The target is a core-binding (CB) domain-containing protein from the Bacteroidota/Chlorobiota group.

Target sequence: MNEAYNLLVNEKEKFLHFFKHRFPVFHNSNVFYRDIEYSVRYYLESRNVKLNTNTLIKVTGELIRYFETNTIFVYMSPKTWMINYPEFVTAPPVVETEAGVTK

Starting minibinder sequence: SLYEKLKELSLALMILAIDLYFELENSPNPKDRKLVKESYETIEKYGKIFGGEFERPPTKEEMEKMMKEIEELKKKLKAR

Backbone model:
């Protein structure tokens, strides 16, 4: 639990780069829970950490909350966020999402 | 399946190249920097083709070519 979460946070830039290349993720694009969970599982396995399903779901949720707290993920709807990571700006203009914050 | 093997190889190359990119970005050895740059360019190339929400999956011939390129780059990165 703490080991897997701490590894992901400590290597968050590497994780986000892995996530970007596995799913075409750009600054201000939508990112989805299932894709995030997939990325968490395979990134951890590349570090020789294998989680059962319940632990994987818990760690994925904790990582998403970490990214929300750091304003890297902006909540849009159930299971959907917008990524706020300017390093990934290689894509079309930002989708208008200001309403999500004010609602 | 061939597609599953390609995905496994691609993921392994992605991780290796990402690790080396962050560890070697300030390396004084220009061969290291060049090799990592080539690997990252390959990852981005194939990421557009099969990694995300792409228009169609690659053909068998395309997948075999990608697998060979990925294997070569993995060997070069590990051998450096």
């Amino acid at each position: 639990m703490n080991e897997a979460y701490n590894l992901l946070v400590n290597e968050k830039e590497k994780f986000l780069h892995f996530f970007k290349h596995r799913f075409p993720v750009f600054h201000n694009s939508n990112v989805f829970y299932r894709d995030i969970e997939y990325s968490v599982r395979y990134y951890l396995e590349s570090r020789n950490v294998k989680l059962n399903t319940n632990t994987l779901i818990k760690v994925t949720g904790e990582l998403i909350r970490y990214f929300e707290t750091n304003t890297i993920f902006v909540y849009m709807s159930p299971k959907t966020w917008m990524i706020n990571y300017p390093e990934f700006v290689t894509a079309p203009p930002v989708v208008e999402t200001e309403a999500g914050v004010t609602k | 399946s061939l597609y599953e093997k390609l995905k496994e190889l691609s993921l392994a190359l992605m991780i290796l190249a990402i690790d080396l990119y962050f560890e070697l970005e300030n390396s004084p050895n220009p061969k290291d920097r060049k090799l990592v740059k080539e690997s990252y360019e390959t990852i981005e190339k194939y990421g557009k083709i099969f990694g995300g929400e792409f228009e169609r999956p690659p053909t068998k011939e395309e997948m075999e070519k990608m697998m060979k390129e990925i294997e070569e780059l993995k060997k070069k990165l590990k051998a450096r």

Every structure and every effect on binding described here is a computational prediction, not a measurement.

Here the paired substitutions F22V and I49V sharply lower predicted binding. In the starting design, F22 on the binder's first helix lies against target E13, K14 and H17, whereas I49 on the second helix makes no lasting contact with the target. The mutant cannot be placed on the target with confidence. Losing the broad aromatic ring is a plausible cause, but the two substitutions arrive together. The starting design remains the incumbent.

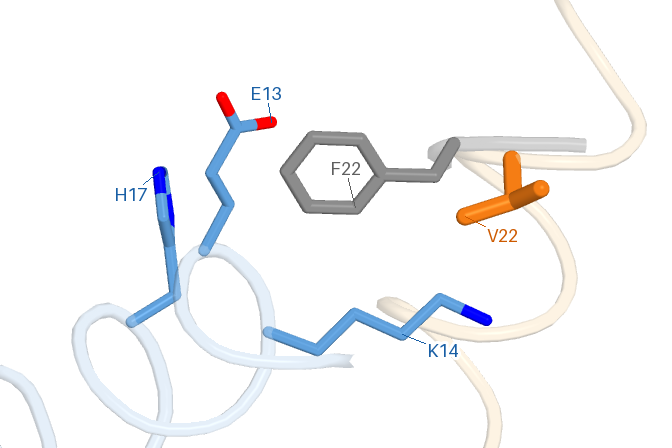
F22V laid onto the incumbent's pose near target E13, K14 and H17, with the old side chain in gray, the new one in orange and target residues in blue. Here and below, any dashes link polar atoms that lie close in one sampled model; some don't hold up in repeat predictions, and the text doesn't count them.

Y40F has essentially no effect on predicted binding. On the binder's second helix, Y40 donates or accepts a hydrogen bond with target H17 and rests against target H21. Phenylalanine keeps the ring contact with H21 but lacks the hydroxyl needed for the bond. Meanwhile, binder E44 forms a new hydrogen bond to H21, which may offset the loss. The substitution is not kept.

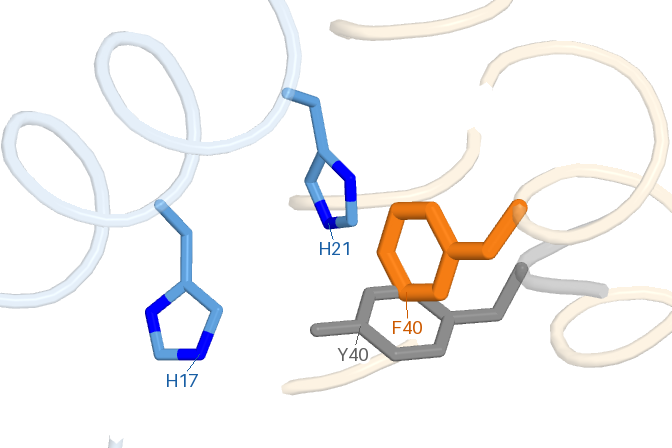
Y40F beside target H17 and H21.

The next mutant carries F22V alone, and the predicted outcome is a large loss of affinity. Again no reliable pose emerges, so I49V is not needed to explain the earlier failure. In this background, the small valine apparently cannot replace the packing that phenylalanine provides against target E13, K14 and H17. The incumbent stands.

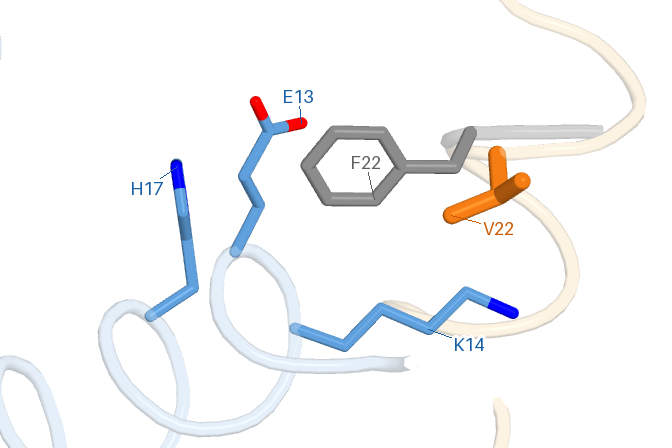
F22V laid onto the incumbent's pose, with target E13, K14 and H17.

If K7W is made, the binder is expected to bind the target about equally well. K7, early in the binder's first helix, has no consistent partner on the target, and tryptophan reaches target Y42. An added aromatic contact evidently need not improve the interface as a whole, and the incumbent keeps its lysine.

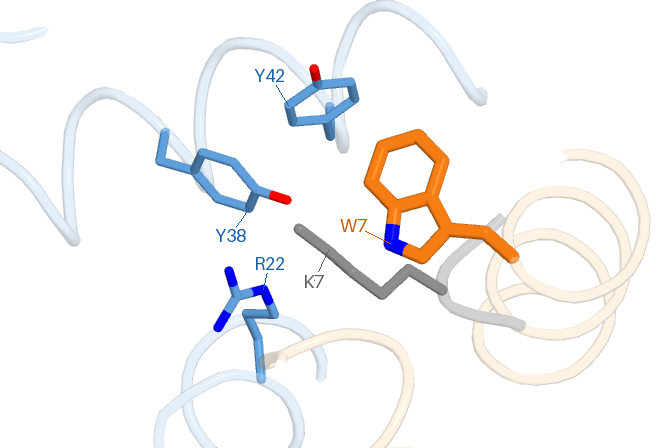
K7W with target R22, Y38 and Y42.

Within the binder, the combination of F22V and E25K greatly increases predicted affinity for the target. E25, in the loop after the first helix, makes no stable contact, but K25 forms salt bridges with target E13 and E87. The pose shifts, and V22 lies against the same target residues as F22 did: E13, K14 and H17. Binder E23 gains a salt bridge to target K14, and binder F50 now packs against target F18 and Y38.

Since F22V alone does so badly, E25K accounts for the rescue, probably by presenting a positive charge to two acidic side chains in place of a negative one. Whether valine is better than phenylalanine alongside K25 is untested. This mutant becomes the incumbent, and both substitutions are carried forward.

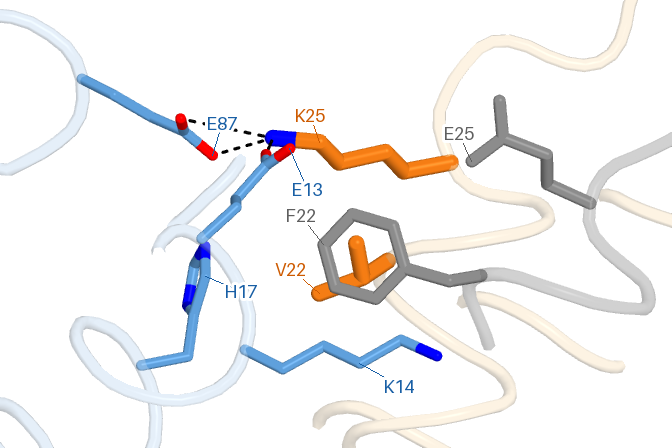
F22V and E25K with target E13, K14, H17 and E87.

Here G51P lowers predicted binding severely. G51, in the binder's second helix, only grazes target R22. Proline makes fuller contact with that arginine, but the neighboring binder residue F50 loses its packing against target Y38 and Y42. Proline restricts the backbone and has no amide hydrogen to donate, so it may distort the segment that positions F50. The incumbent retains G51.

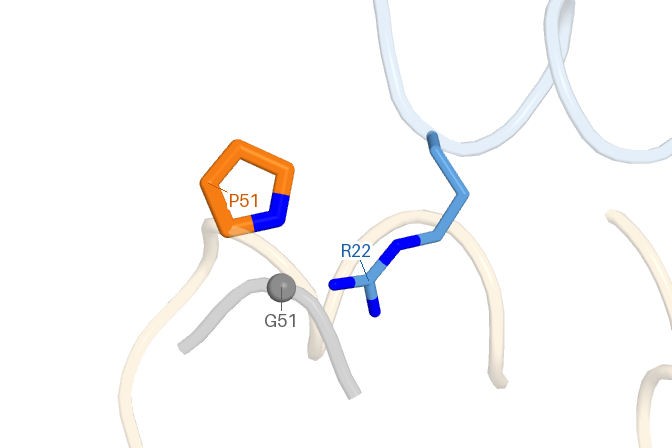
G51P next to target R22.

Y21M weakens predicted binding. Both the tyrosine and the methionine at this position on the binder's first helix touch target H17, so the contacts alone do not explain the loss. A flat, rigid ring may suit the histidine better than a flexible chain does. The substitution is discarded.

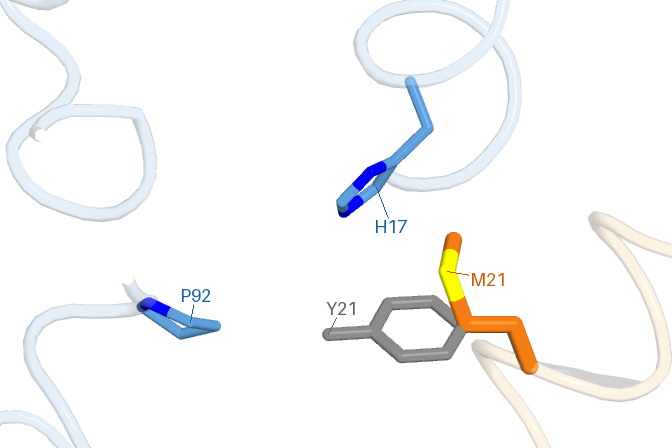
Y21M with target H17 and P92.

For V22Y, the predicted outcome is a large loss of affinity. Binder V22 fits against target E13, K14 and H17, whereas the tyrosine mutant has no dependable pose. Aromatic bulk is not excluded in itself, since the starting design accommodates phenylalanine. The shifted pose may leave less room, or the added hydroxyl may be poorly placed. V22 stays.

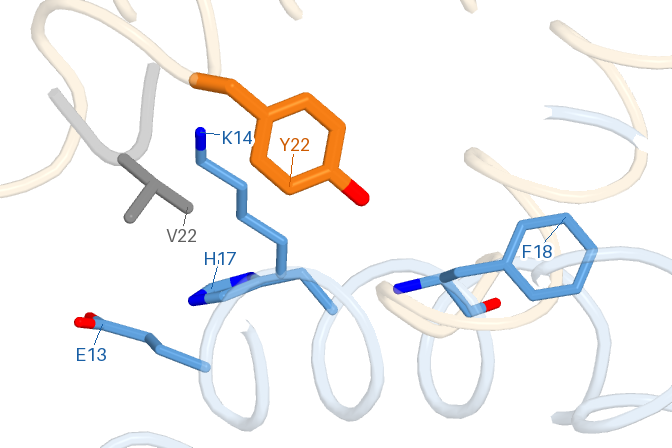
V22Y laid onto the incumbent's pose among target E13, K14, H17 and F18.

If I15N and K25E are made together, the binder is predicted to bind far worse. I15, midway along the binder's first helix, packs against target F18, Y43 and S46, a largely aromatic patch that should suit asparagine poorly. K25E removes the charge that pairs with target E13 and E87, and it restores the V22 and E25 combination that fared badly before. Either could explain why the model finds no convincing pose, and neither is kept.

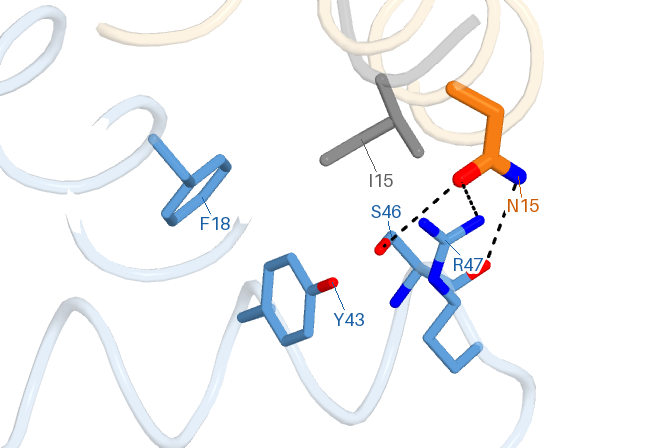
I15N with target F18, Y43, S46 and R47.

Within the binder, V22P together with E44I greatly decreases predicted affinity. V22 contacts target E13, K14 and H17, while E44, on the second helix, just brushes target H21. The mutant's placement on the target is uncertain. Proline could disrupt the end of the first helix, but its effect cannot be separated from that of E44I. The incumbent is unchanged.

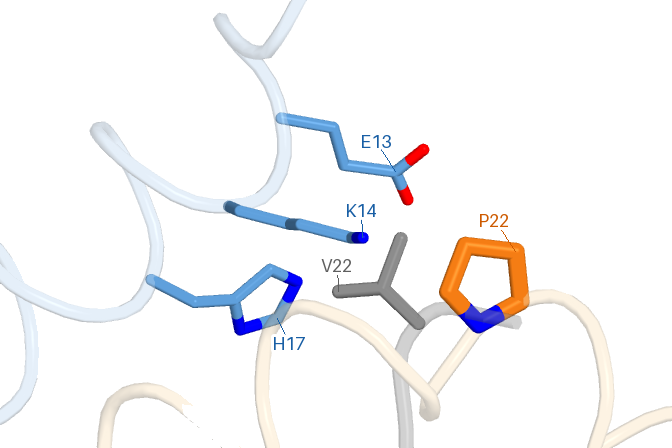
V22P laid onto the incumbent's pose, with target E13, K14 and H17.

Here K5E raises predicted binding. Position 5 lies near the start of the binder's first helix, and neither lysine nor glutamate there makes a persistent contact with the target, so the contacts offer no explanation. A negative charge near the amino terminus of a helix often stabilizes it, and the change in net charge could also matter. This mutant becomes the incumbent, adding K5E to F22V and E25K.

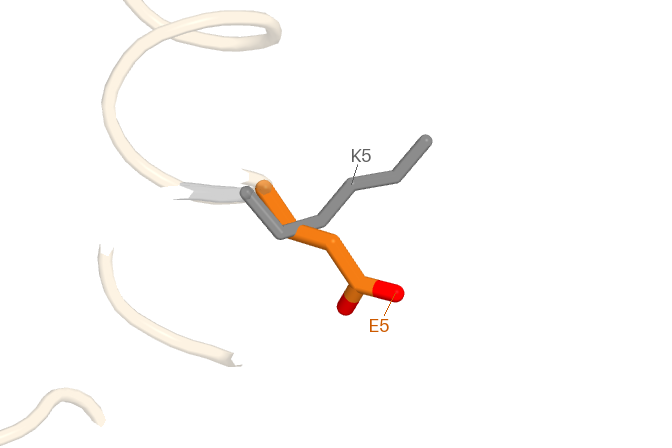
K5E, with no target residue close enough to be drawn.

K37W greatly weakens predicted binding. K37, on the binder's second helix, has no regular contact with the target, and tryptophan reaches target V95. However, binder V22 loses its contact with target H17, and binder E23 loses its salt bridge to target K14. The large ring may gain its peripheral contact at the cost of unseating the first helix. It is not carried forward.

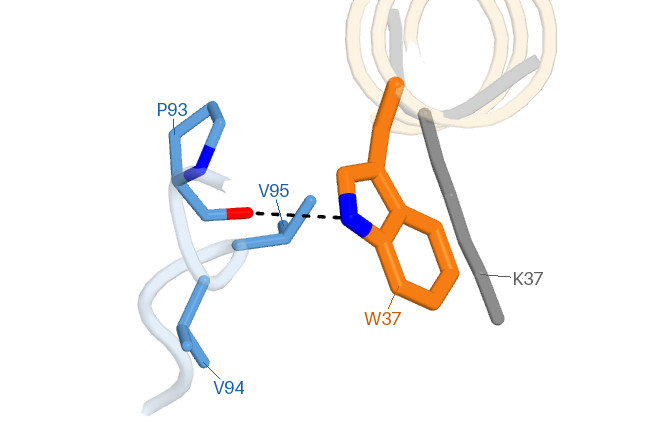
K37W near target P93, V94 and V95.

For I43L, the predicted outcome is a steep loss of affinity. Leucine at this position on the binder's second helix still rests against target H21, as isoleucine does. Elsewhere, binder V22 parts from target H17 and binder F50 from target F18. The two side chains are the same size but branch differently, which suggests that the exact shape here helps to align the binder on the target. The incumbent keeps I43.

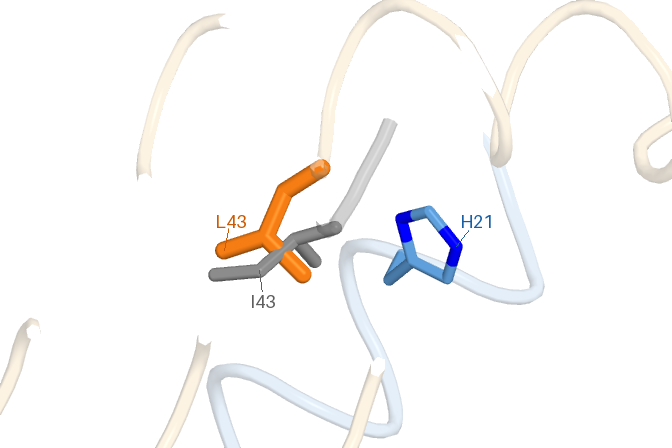
I43L against target H21.

If K7I is made, the binder is expected to bind much worse. In the incumbent, K7 makes only glancing contact with target Y38. Isoleucine holds no contact with the target, and the pose shifts. So slight a contact hardly explains so large a loss. Nor is lysine always required, because tryptophan is tolerated here in the starting design, although that design adopts a different pose. K7 is retained.

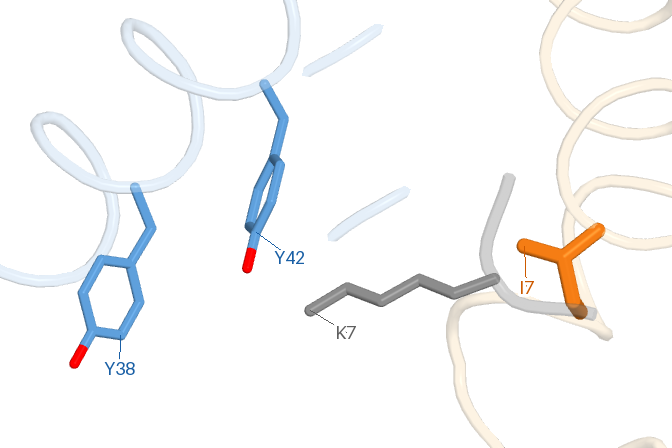
K7I near target Y38 and Y42.

Within the binder, E44I on its own markedly decreases predicted affinity. Glutamate and isoleucine both sit at the very edge of contact with target H21, yet the mutant loses the packing of binder V22 against target H17. The link is unclear, though replacing a polar, helix-favoring residue with a β-branched hydrophobic one may disturb the second helix. The result also shows that the earlier loss with V22P and E44I cannot simply be blamed on proline. The incumbent stands.

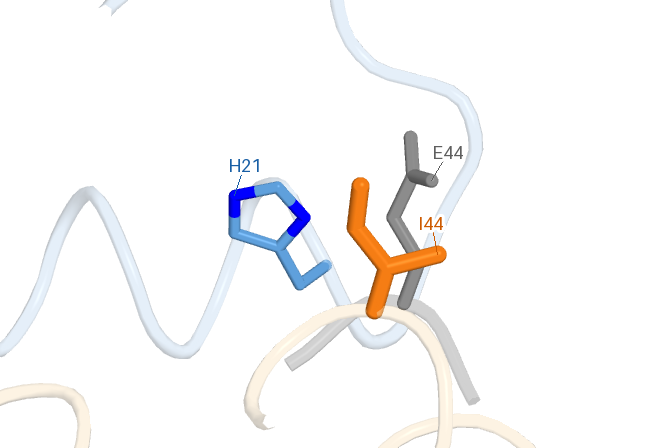
E44I beside target H21.

Here L11G combined with K25M drastically lowers predicted binding, and no trustworthy pose remains. L11, on the binder's first helix, packs against target F18 and S46. Glycine removes that side chain and tends to loosen a helix. Methionine at binder position 25 is nearly as long as lysine but is uncharged, so it cannot form the salt bridges to target E13 and E87. The share of each substitution is unknown, and both are dropped.

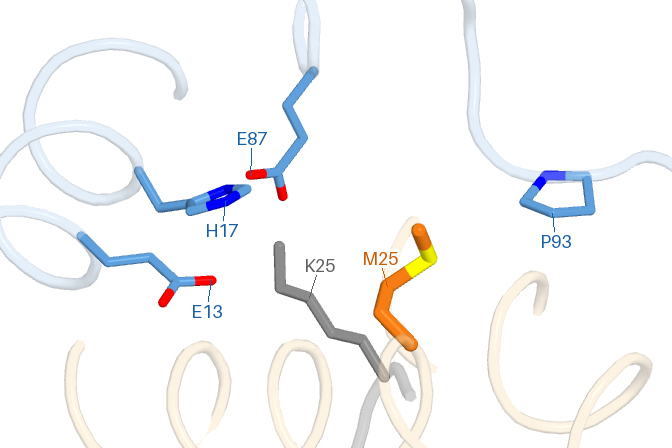
K25M with target E13, H17, E87 and P93.

I15P severely weakens predicted binding. Binder I15 lies against target F18, Y43 and S46, and with proline the complex can no longer be modelled confidently. The substitution probably both removes hydrophobic packing and kinks the helix that carries most of the interface. The incumbent keeps I15.

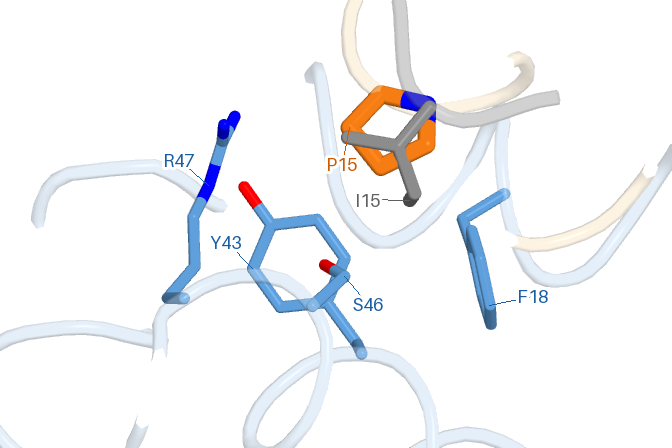
I15P with target F18, Y43, S46 and R47.

For M14R with Y40F, the predicted outcome is a large loss of affinity, with no well-defined pose. In the incumbent, M14 on the first helix packs against target F18 and H21, and Y40 on the second helix against target H21 and P92. Arginine would bring a charge into a site occupied by a nonpolar chain, making it the likelier cause. However, Y40F is known to be neutral only in the starting design, so it may contribute here. Neither substitution is kept.

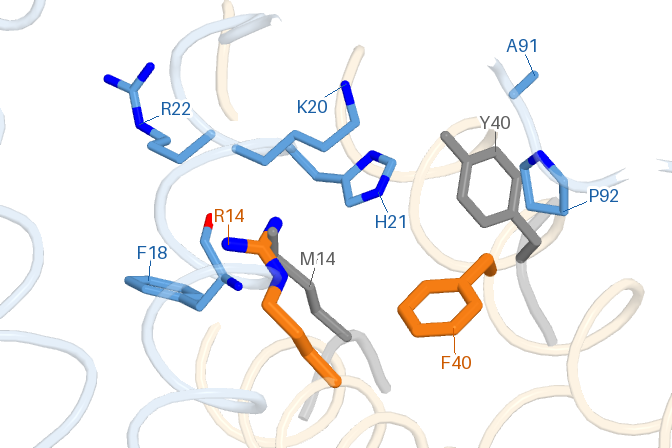
M14R and Y40F laid onto the incumbent's pose, with target F18, K20, H21, R22 and P92.

The best design overall is the incumbent carrying K5E, F22V and E25K. It is predicted to bind far better than the starting design, and its interface is modelled with confidence.

Final sequence: SLYEELKELSLALMILAIDLYVELKNSPNPKDRKLVKESYETIEKYGKIFGGEFERPPTKEEMEKMMKEIEELKKKLKAR

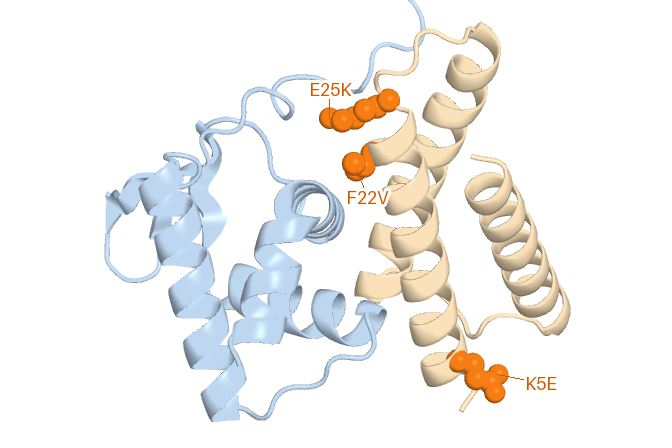
The final complex, with the target in pale blue, the binder in pale orange and the side chains changed by K5E, F22V and E25K as orange spheres.

For this target, the predictions favor a helix that lays nonpolar side chains around target F18. Binder L11, M14, I15 and I18 fill this role and extend the contact to target K14, H17, H21, Y43 and S46. From the second helix, binder F50 covers target F18, R22, Y38 and Y42, while binder Y40 and I43 meet target H21. Isoleucine is preferred to leucine at binder position 43, and tyrosine to methionine at position 21, which faces target H17.

Next to this packing, the predictions favor complementary charges. Acidic binder residues D19 and E23 pair with target K14, and D19 also pairs with target R47. A lysine at binder position 25 bridges target E13 and E87, and valine at position 22 does well only in its company. Away from the interface, glutamate is favored over lysine at binder position 5.

The substitutions to avoid, on these predictions, include proline at binder positions 15 and 51, tyrosine at 22, isoleucine at 7 and 44, and tryptophan at 37. Glycine, arginine and asparagine at positions 11, 14 and 15, respectively, are also suspect, although each appears only in a double mutant. A new contact at the rim is not favored when it comes at the expense of the established packing and salt bridges.